An arginine near the end of a helix marks one edge of the site on this archaeal HEPN domain-containing protein, beside a patch of leucines and valine. The binder is a 67-residue minibinder with two helices. The structures here are computed, so read every change in binding as a prediction rather than a measurement.

Target: MSSASSRKAGKGELMLNEAIRDLEAGCFNKATGGFYFAVRWFAERLLFRLGAPVPRRDDKLANAIENVGAIEPAEILRTLYDLRLKADYSDLEVTSSEVIHAKKLALKAINELRQLLEKLGS

Starting binder: SSSSSLSSSELRRMIPDIRYAIYRLERRLANGDADDDDDYADDDAARAATRRAIAELKRLLRILENQ

Co-folded model of the target and the binder:
């Protein structure tokens, strides 16, 4: 029975777990980036699984998953991308409430994307 | 129950969106043009990717509609 090995955390899940730990440690900028890249991993995985183009540009990636029907994950990806820009390039600090919200959004998008991937793999 | 509370009914709400995605992708094939958002190097690769995506989305749609 290989379901235990297939249930092993993939890279996207590892990124998500690392982002959660960074948030708990108060590393808000790192956690923000981690949440964005975790969602991004699942978005790219969905497109790859579908055989669709996987754009390298962040704005095009959100459009691509929207175009295959993942509407809410696309909006979440756009929101997390904007927050990541603040975390990476702005003089303003990402607040704890912003990162907690980012976690909620990331969990929601990842849950939906993962379930789509599971249905496609059956 | 597990950490996820999403059910198959949540995924079924995506059915209209997936139908629309399939419709749009099929129109793209009929028009012969690659989407401006794709990163493929040539039109044959882009068309092949679109056909595969349509086939997988149709399979997904059947799974969701039969749940």
């Amino acid at each position: 029975m290989s379901s235990a090995s297939s249930r092993k955390a993939g890279k996207g899940e590892l990124m998500l777990n690392e982002a959660i730990r960074d948030l708990e440690a108060g590393c808000f900028n790192k956690a923000t980036g981690g949440f964005y890249f975790a969602v991004r991993w699942f978005a790219e995985r969905l497109l790859f699984r579908l055989g669709a183009p996987v754009p390298r540009r962040d704005d095009k990636l959100a459009n691509a998953i929207e175009n295959v029907g993942a509407i809410e994950p696309a909006e979440i990806l756009r929101t997390l991308y904007d927050l990541r820009l603040k975390a990476d390039y702005s003089d303003l600090e990402v607040t704890s409430s912003e990162v907690i919200h980012a976690k909620k959004l990331a969990l929601k998008a990842i849950n939906e994307l993962r379930q789509l991937l599971e249905k496609l793999g059956s | 129950s597990s950490s996820s509370s999403l059910s198959s009914s949540e995924l079924r709400r995506m059915i209209p969106d997936i139908r629309y995605a399939i419709y749009r992708l099929e129109r793209r094939l009929a028009n012969g043009d690659a989407d401006d958002d794709d990163d493929y190097a040539d039109d044959d690769a882009a068309r092949a990717a679109t056909r595969r995506a349509i086939a997988e989305l149709k399979r997904l749609l059947r799974i969701l509609e039969n749940q």

Each round mutates the parent, the best design so far.

## Round 1

Problem: Binder Met14, in the first helix, rests against target Leu116. What does M14I do?

Solution: Predicted affinity increases, and M14I is kept. Ile14 lies against target Glu112 instead, while binder Ile18 reaches target Gly69. The shorter, branched side chain may seat the helix better.

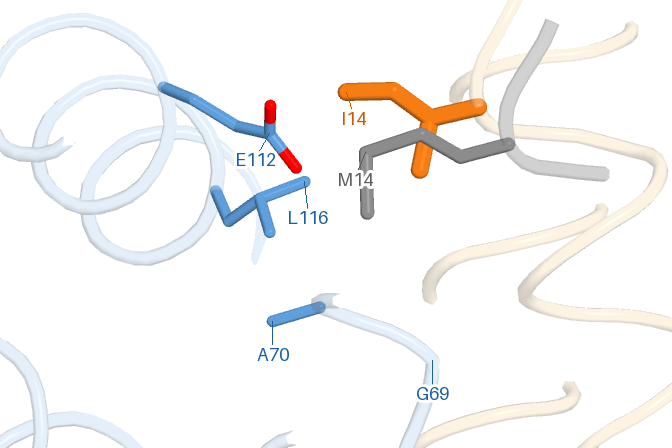
M14I near target Glu112 and Leu116, with the old side chain gray, the new one orange and target residues blue. Here and below, any dashes link polar atoms that lie close in one sampled model; a bond that most other predictions lack is treated as absent in the text.

## Round 2

Problem: Binder Leu6, in the N-terminal loop, touches target Asn111, Glu112 and Gln115, also forming a backbone hydrogen bond with Gln115. How does L6E fare?

Solution: Predicted affinity holds about level, so the parent stays. Glu6 makes no lasting target contact, suggesting that the leucine's contacts add little here.

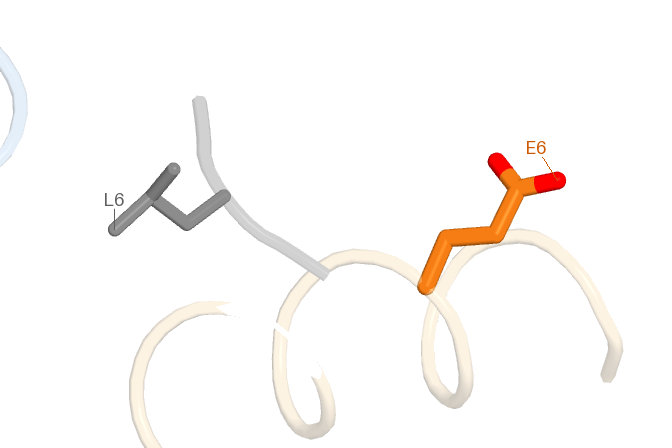
L6E, with no target residue near enough to draw.

## Round 3

Problem: Binder Leu60, in the second helix, nestles against target Leu116, Lys119 and Leu120. What follows from L60F?

Solution: Predicted affinity decreases sharply, and no reliable bound arrangement emerges. The rigid ring is probably too bulky for the space.

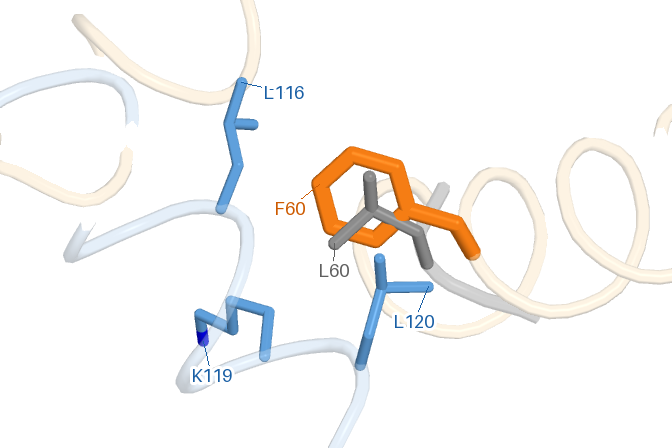
L60F with target Leu116, Lys119 and Leu120.

## Round 4

Problem: Binder Asp38, in the loop between the helices, forms a salt bridge with target Lys60. What does D38R do?

Solution: The charge reversal leaves predicted affinity essentially unchanged and is not kept. Arg38 only grazes target Lys60, so the bridge seems dispensable.

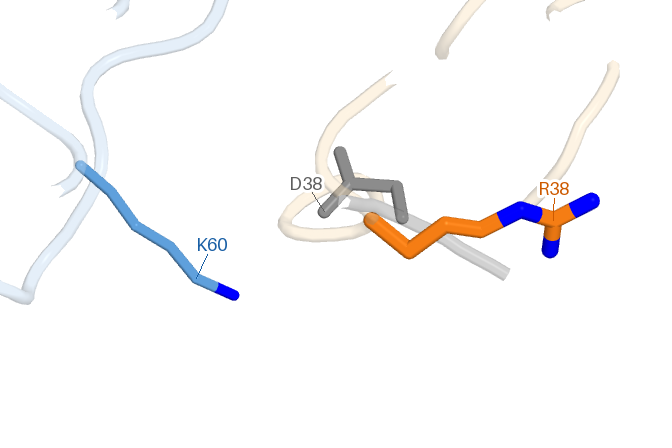
D38R with target Lys60.

## Round 5

Problem: Binder Leu57, in the second helix, sits against target Leu50 and Val68. How does L57F compare?

Solution: There is a large decrease in predicted affinity, and the binder's placement becomes uncertain. Phenylalanine is hydrophobic too, so its size or shape is the likely obstacle.

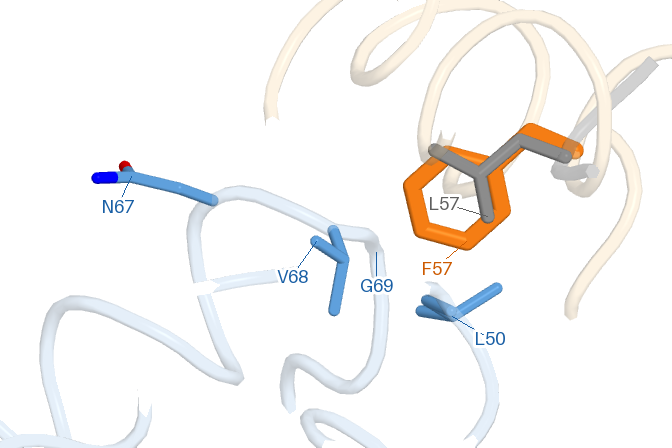
L57F with target Leu50 and Val68.

## Round 6

Problem: Binder Ser5, in the N-terminal loop, only brushes target Asn111 and Gln115. What comes of S5D?

Solution: Predicted affinity increases, and S5D joins M14I in the parent. Asp5 forms a salt bridge with target Arg114 and leans on Gln115, while binder Ser4 gains a backbone hydrogen bond to target Asn111. A negative charge probably suits this stretch of basic residues.

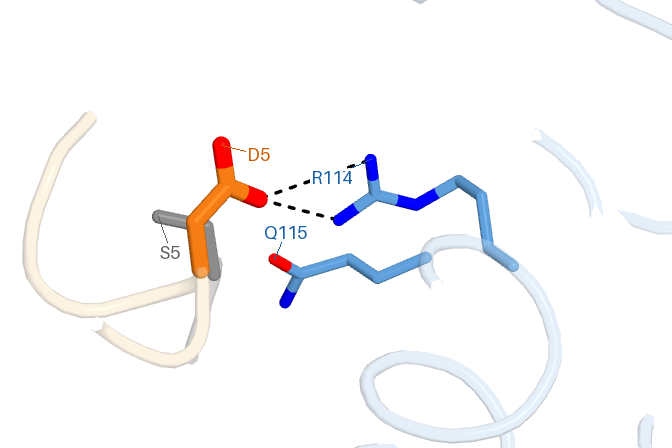
S5D with target Arg114 and Gln115.

## Round 7

Problem: Binder Ala53, in the second helix, has only glancing contact with target Leu50 and Ala52. What does A53I change?

Solution: The mutation increases predicted affinity and is carried forward. Ile53 settles against target Ala52, plausibly filling space that alanine leaves empty. Elsewhere, binder Arg13 gains salt bridges with target Glu72 and Glu112, which may contribute.

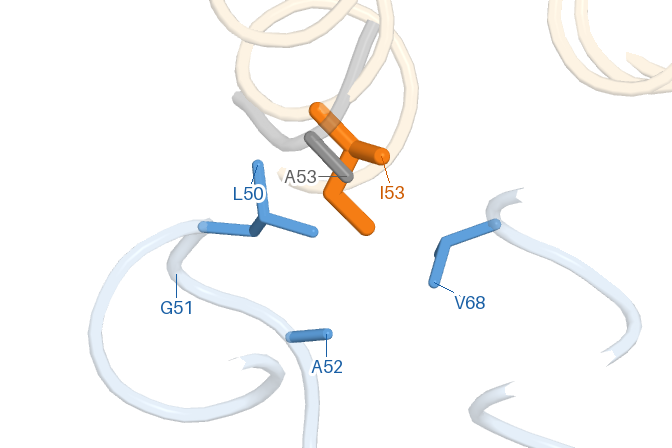
A53I with target Leu50, Ala52 and Val68.

## Round 8

Problem: In the current parent, binder Leu6 touches target Gln115. How does L6F fare?

Solution: Predicted affinity decreases. Phe6 finds no stable partner, but neither does Glu6 in round 2, so that alone is a poor explanation. Binder Arg13 also loses its bridge to target Glu112, which may matter more.

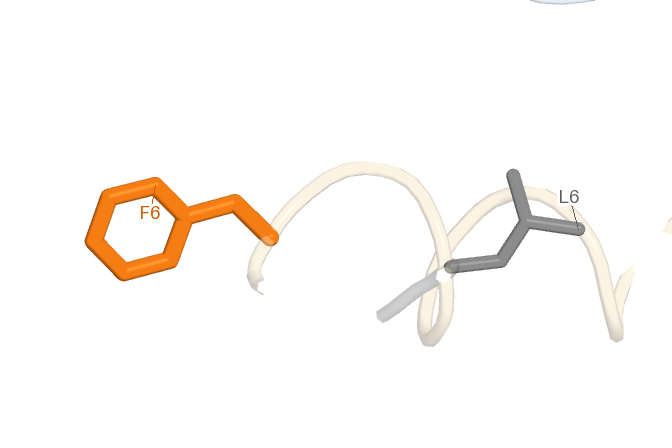
L6F, with no target residue within drawing range.

## Round 9

Problem: Binder Ser4, in the N-terminal loop, makes a backbone hydrogen bond with target Gln115. What is the effect of S4D?

Solution: Little changes in predicted affinity, and the parent stands. Asp4 skims target Gln115 and, unlike Asp5, gains no salt bridge.

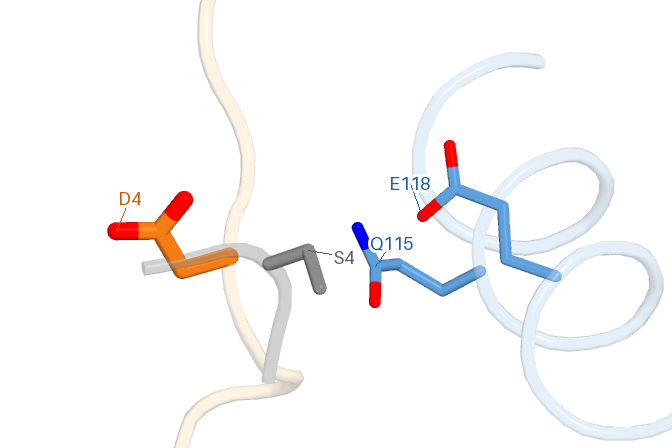
S4D with target Gln115 and Glu118.

## Round 10

Problem: Binder Glu56, in the second helix, forms a salt bridge with target Arg49. What happens with E56K?

Solution: Predicted affinity stays about the same, so Glu56 remains. Lys56 hydrogen-bonds to the backbone of target Arg49 and lies along Leu50, perhaps offsetting the lost bridge.

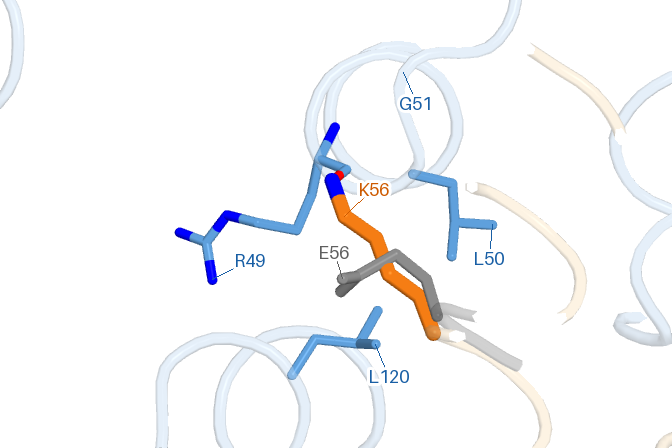
E56K with target Arg49 and Leu50.

## Round 11

Problem: Binder Asp39, in the connecting loop, has no lasting target contact. What does D39E do?

Solution: It makes no appreciable difference to predicted affinity and is set aside. Glu39 keeps the charge and likewise finds no partner.

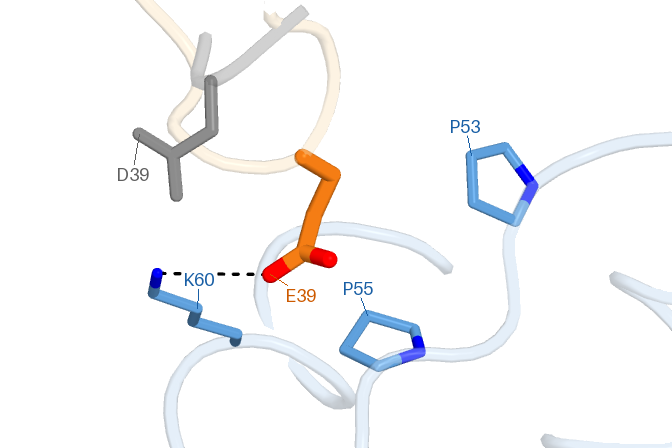
D39E with target Pro53, Pro55 and Lys60.

## Round 12

Problem: Binder Leu60 now rests on target Leu116 and Leu120. How does L60D compare?

Solution: Predicted affinity decreases steeply, with no dependable pose. Burying a carboxylate among leucines is probably costly. Together with L60F, this suggests that both size and hydrophobicity matter here.

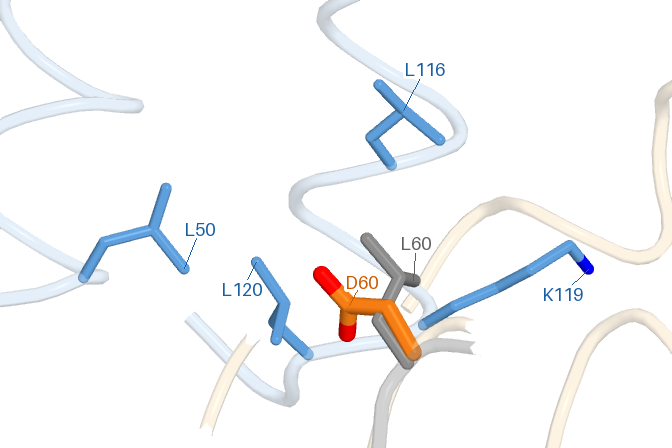
L60D with target Leu116, Lys119 and Leu120.

## Round 13

Problem: Binder Ala21, in the first helix, touches target Val68. What follows from A21W?

Solution: A large decrease in predicted affinity results, and the complex cannot be modelled with confidence. The helix likely passes too close to the target to accommodate tryptophan.

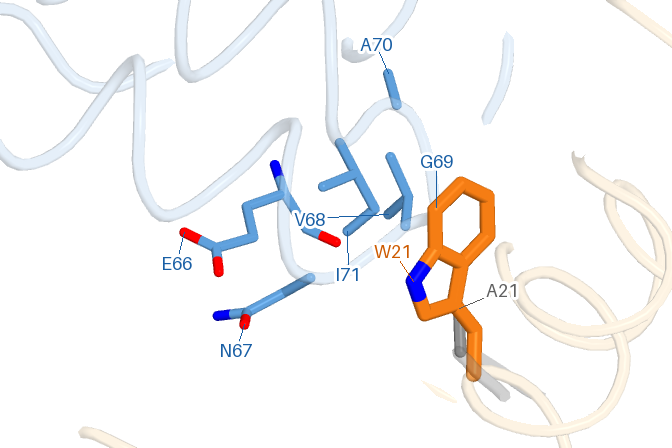
A21W with target Asn67, Val68 and Gly69.

## Round 14

Problem: Binder Ile14 lies against target Glu112. What is the effect of I14H?

Solution: Predicted affinity decreases greatly. His14 touches target Glu112 and Leu116, but binder Arg13 loses both salt bridges. A polar ring may fit this spot less well than the nonpolar chains of isoleucine or methionine.

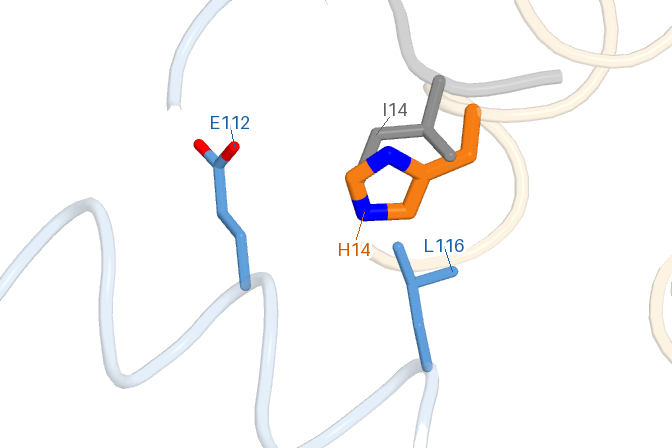
I14H with target Glu112 and Leu116.

## Round 15

Problem: Binder Ile18, in the first helix, only lightly touches target Gly69 and Leu116. How does I18K fare?

Solution: The decrease in predicted affinity is severe, and no trustworthy pose is found. Such light contacts hardly explain it, though lysine may put a charge in a sheltered spot or disturb the binder's own core.

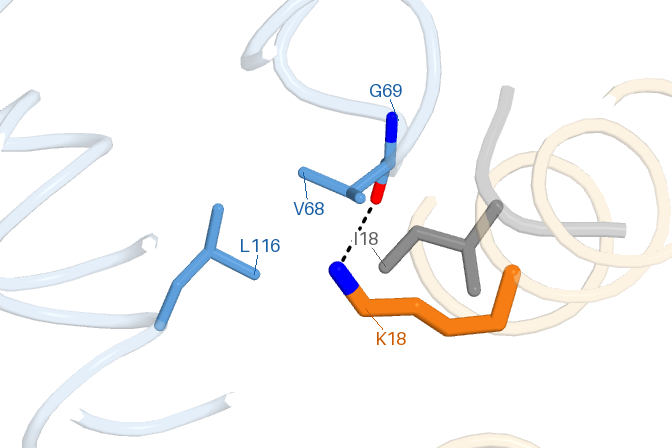
I18K with target Val68, Gly69 and Leu116.

## Round 16

Problem: Binder Ile53 sits against target Ala52. What does I53F change?

Solution: Predicted affinity decreases by a wide margin. Phe53 spreads over target Leu50, Gly51, Ala52 and Val68, yet binder Arg13 loses both salt bridges. The site seems to have room for more than alanine, but a ring may shift the whole binder.

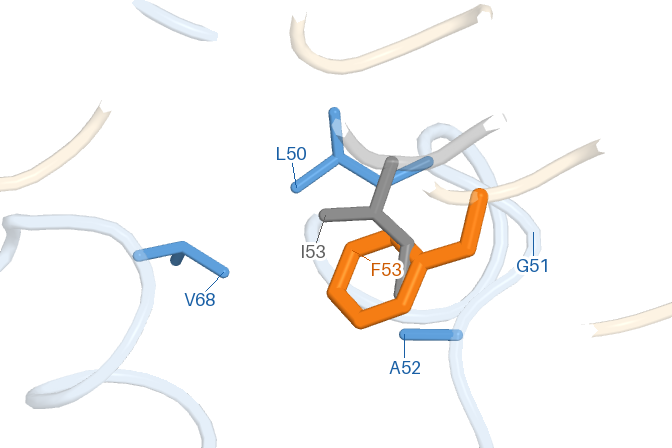
I53F with target Leu50, Gly51, Ala52 and Val68.

## Round 17

Problem: Binder Leu57 still rests on target Leu50 and Val68. What comes of L57Q?

Solution: Again predicted affinity decreases sharply. Gln57 hydrogen-bonds to the backbone of target Val68, which apparently cannot repay the lost hydrophobic packing. With L57F, this points to a need for a nonpolar side chain of leucine's size.

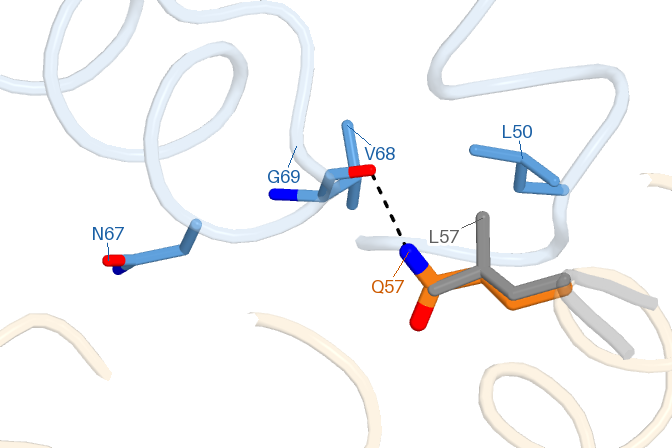
L57Q with target Leu50 and Val68.

## The resulting design

The best design is S5D/M14I/A53I, from round 7. Its predicted affinity is far above that of the start, and its interface is modelled with confidence.

Final binder: SSSSDLSSSELRRIIPDIRYAIYRLERRLANGDADDDDDYADDDAARAATRRIIAELKRLLRILENQ

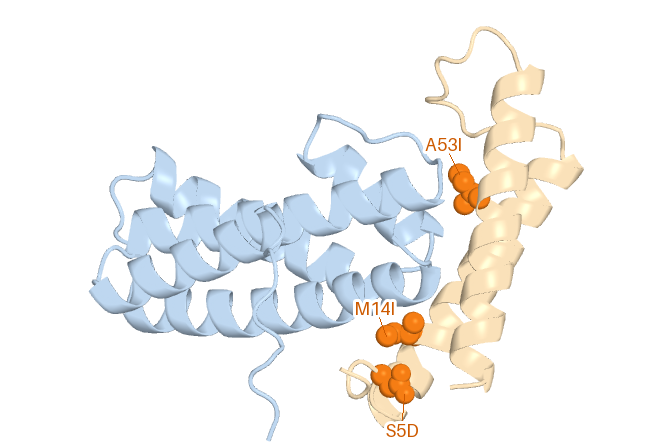
The final complex, with the target pale blue, the binder pale orange and the S5D/M14I/A53I side chains as orange spheres.

## What this target wants

The predictions favor a snug aliphatic center. Binder Leu57 covers target Leu50 and Val68, binder Leu60 covers target Leu116 and Leu120, and binder Ile53 meets target Ala52. On the binder's first helix, they favor isoleucine at positions 14 and 18 and a small residue at 21, facing target Val68.

Around that center, they favor an acid at binder position 5, which pairs with target Arg114 in one model and Lys119 in the final one. Binder Arg13's bridges to target Glu72 and Glu112 also accompany the best result, although no mutation tests that residue directly. Binder positions 4, 38, 39 and 56 tolerate the substitutions tried.

The changes to avoid, by these predictions, are aromatic rings at binder positions 6, 14, 21, 53, 57 and 60, and polar or charged side chains at 14, 18, 57 and 60.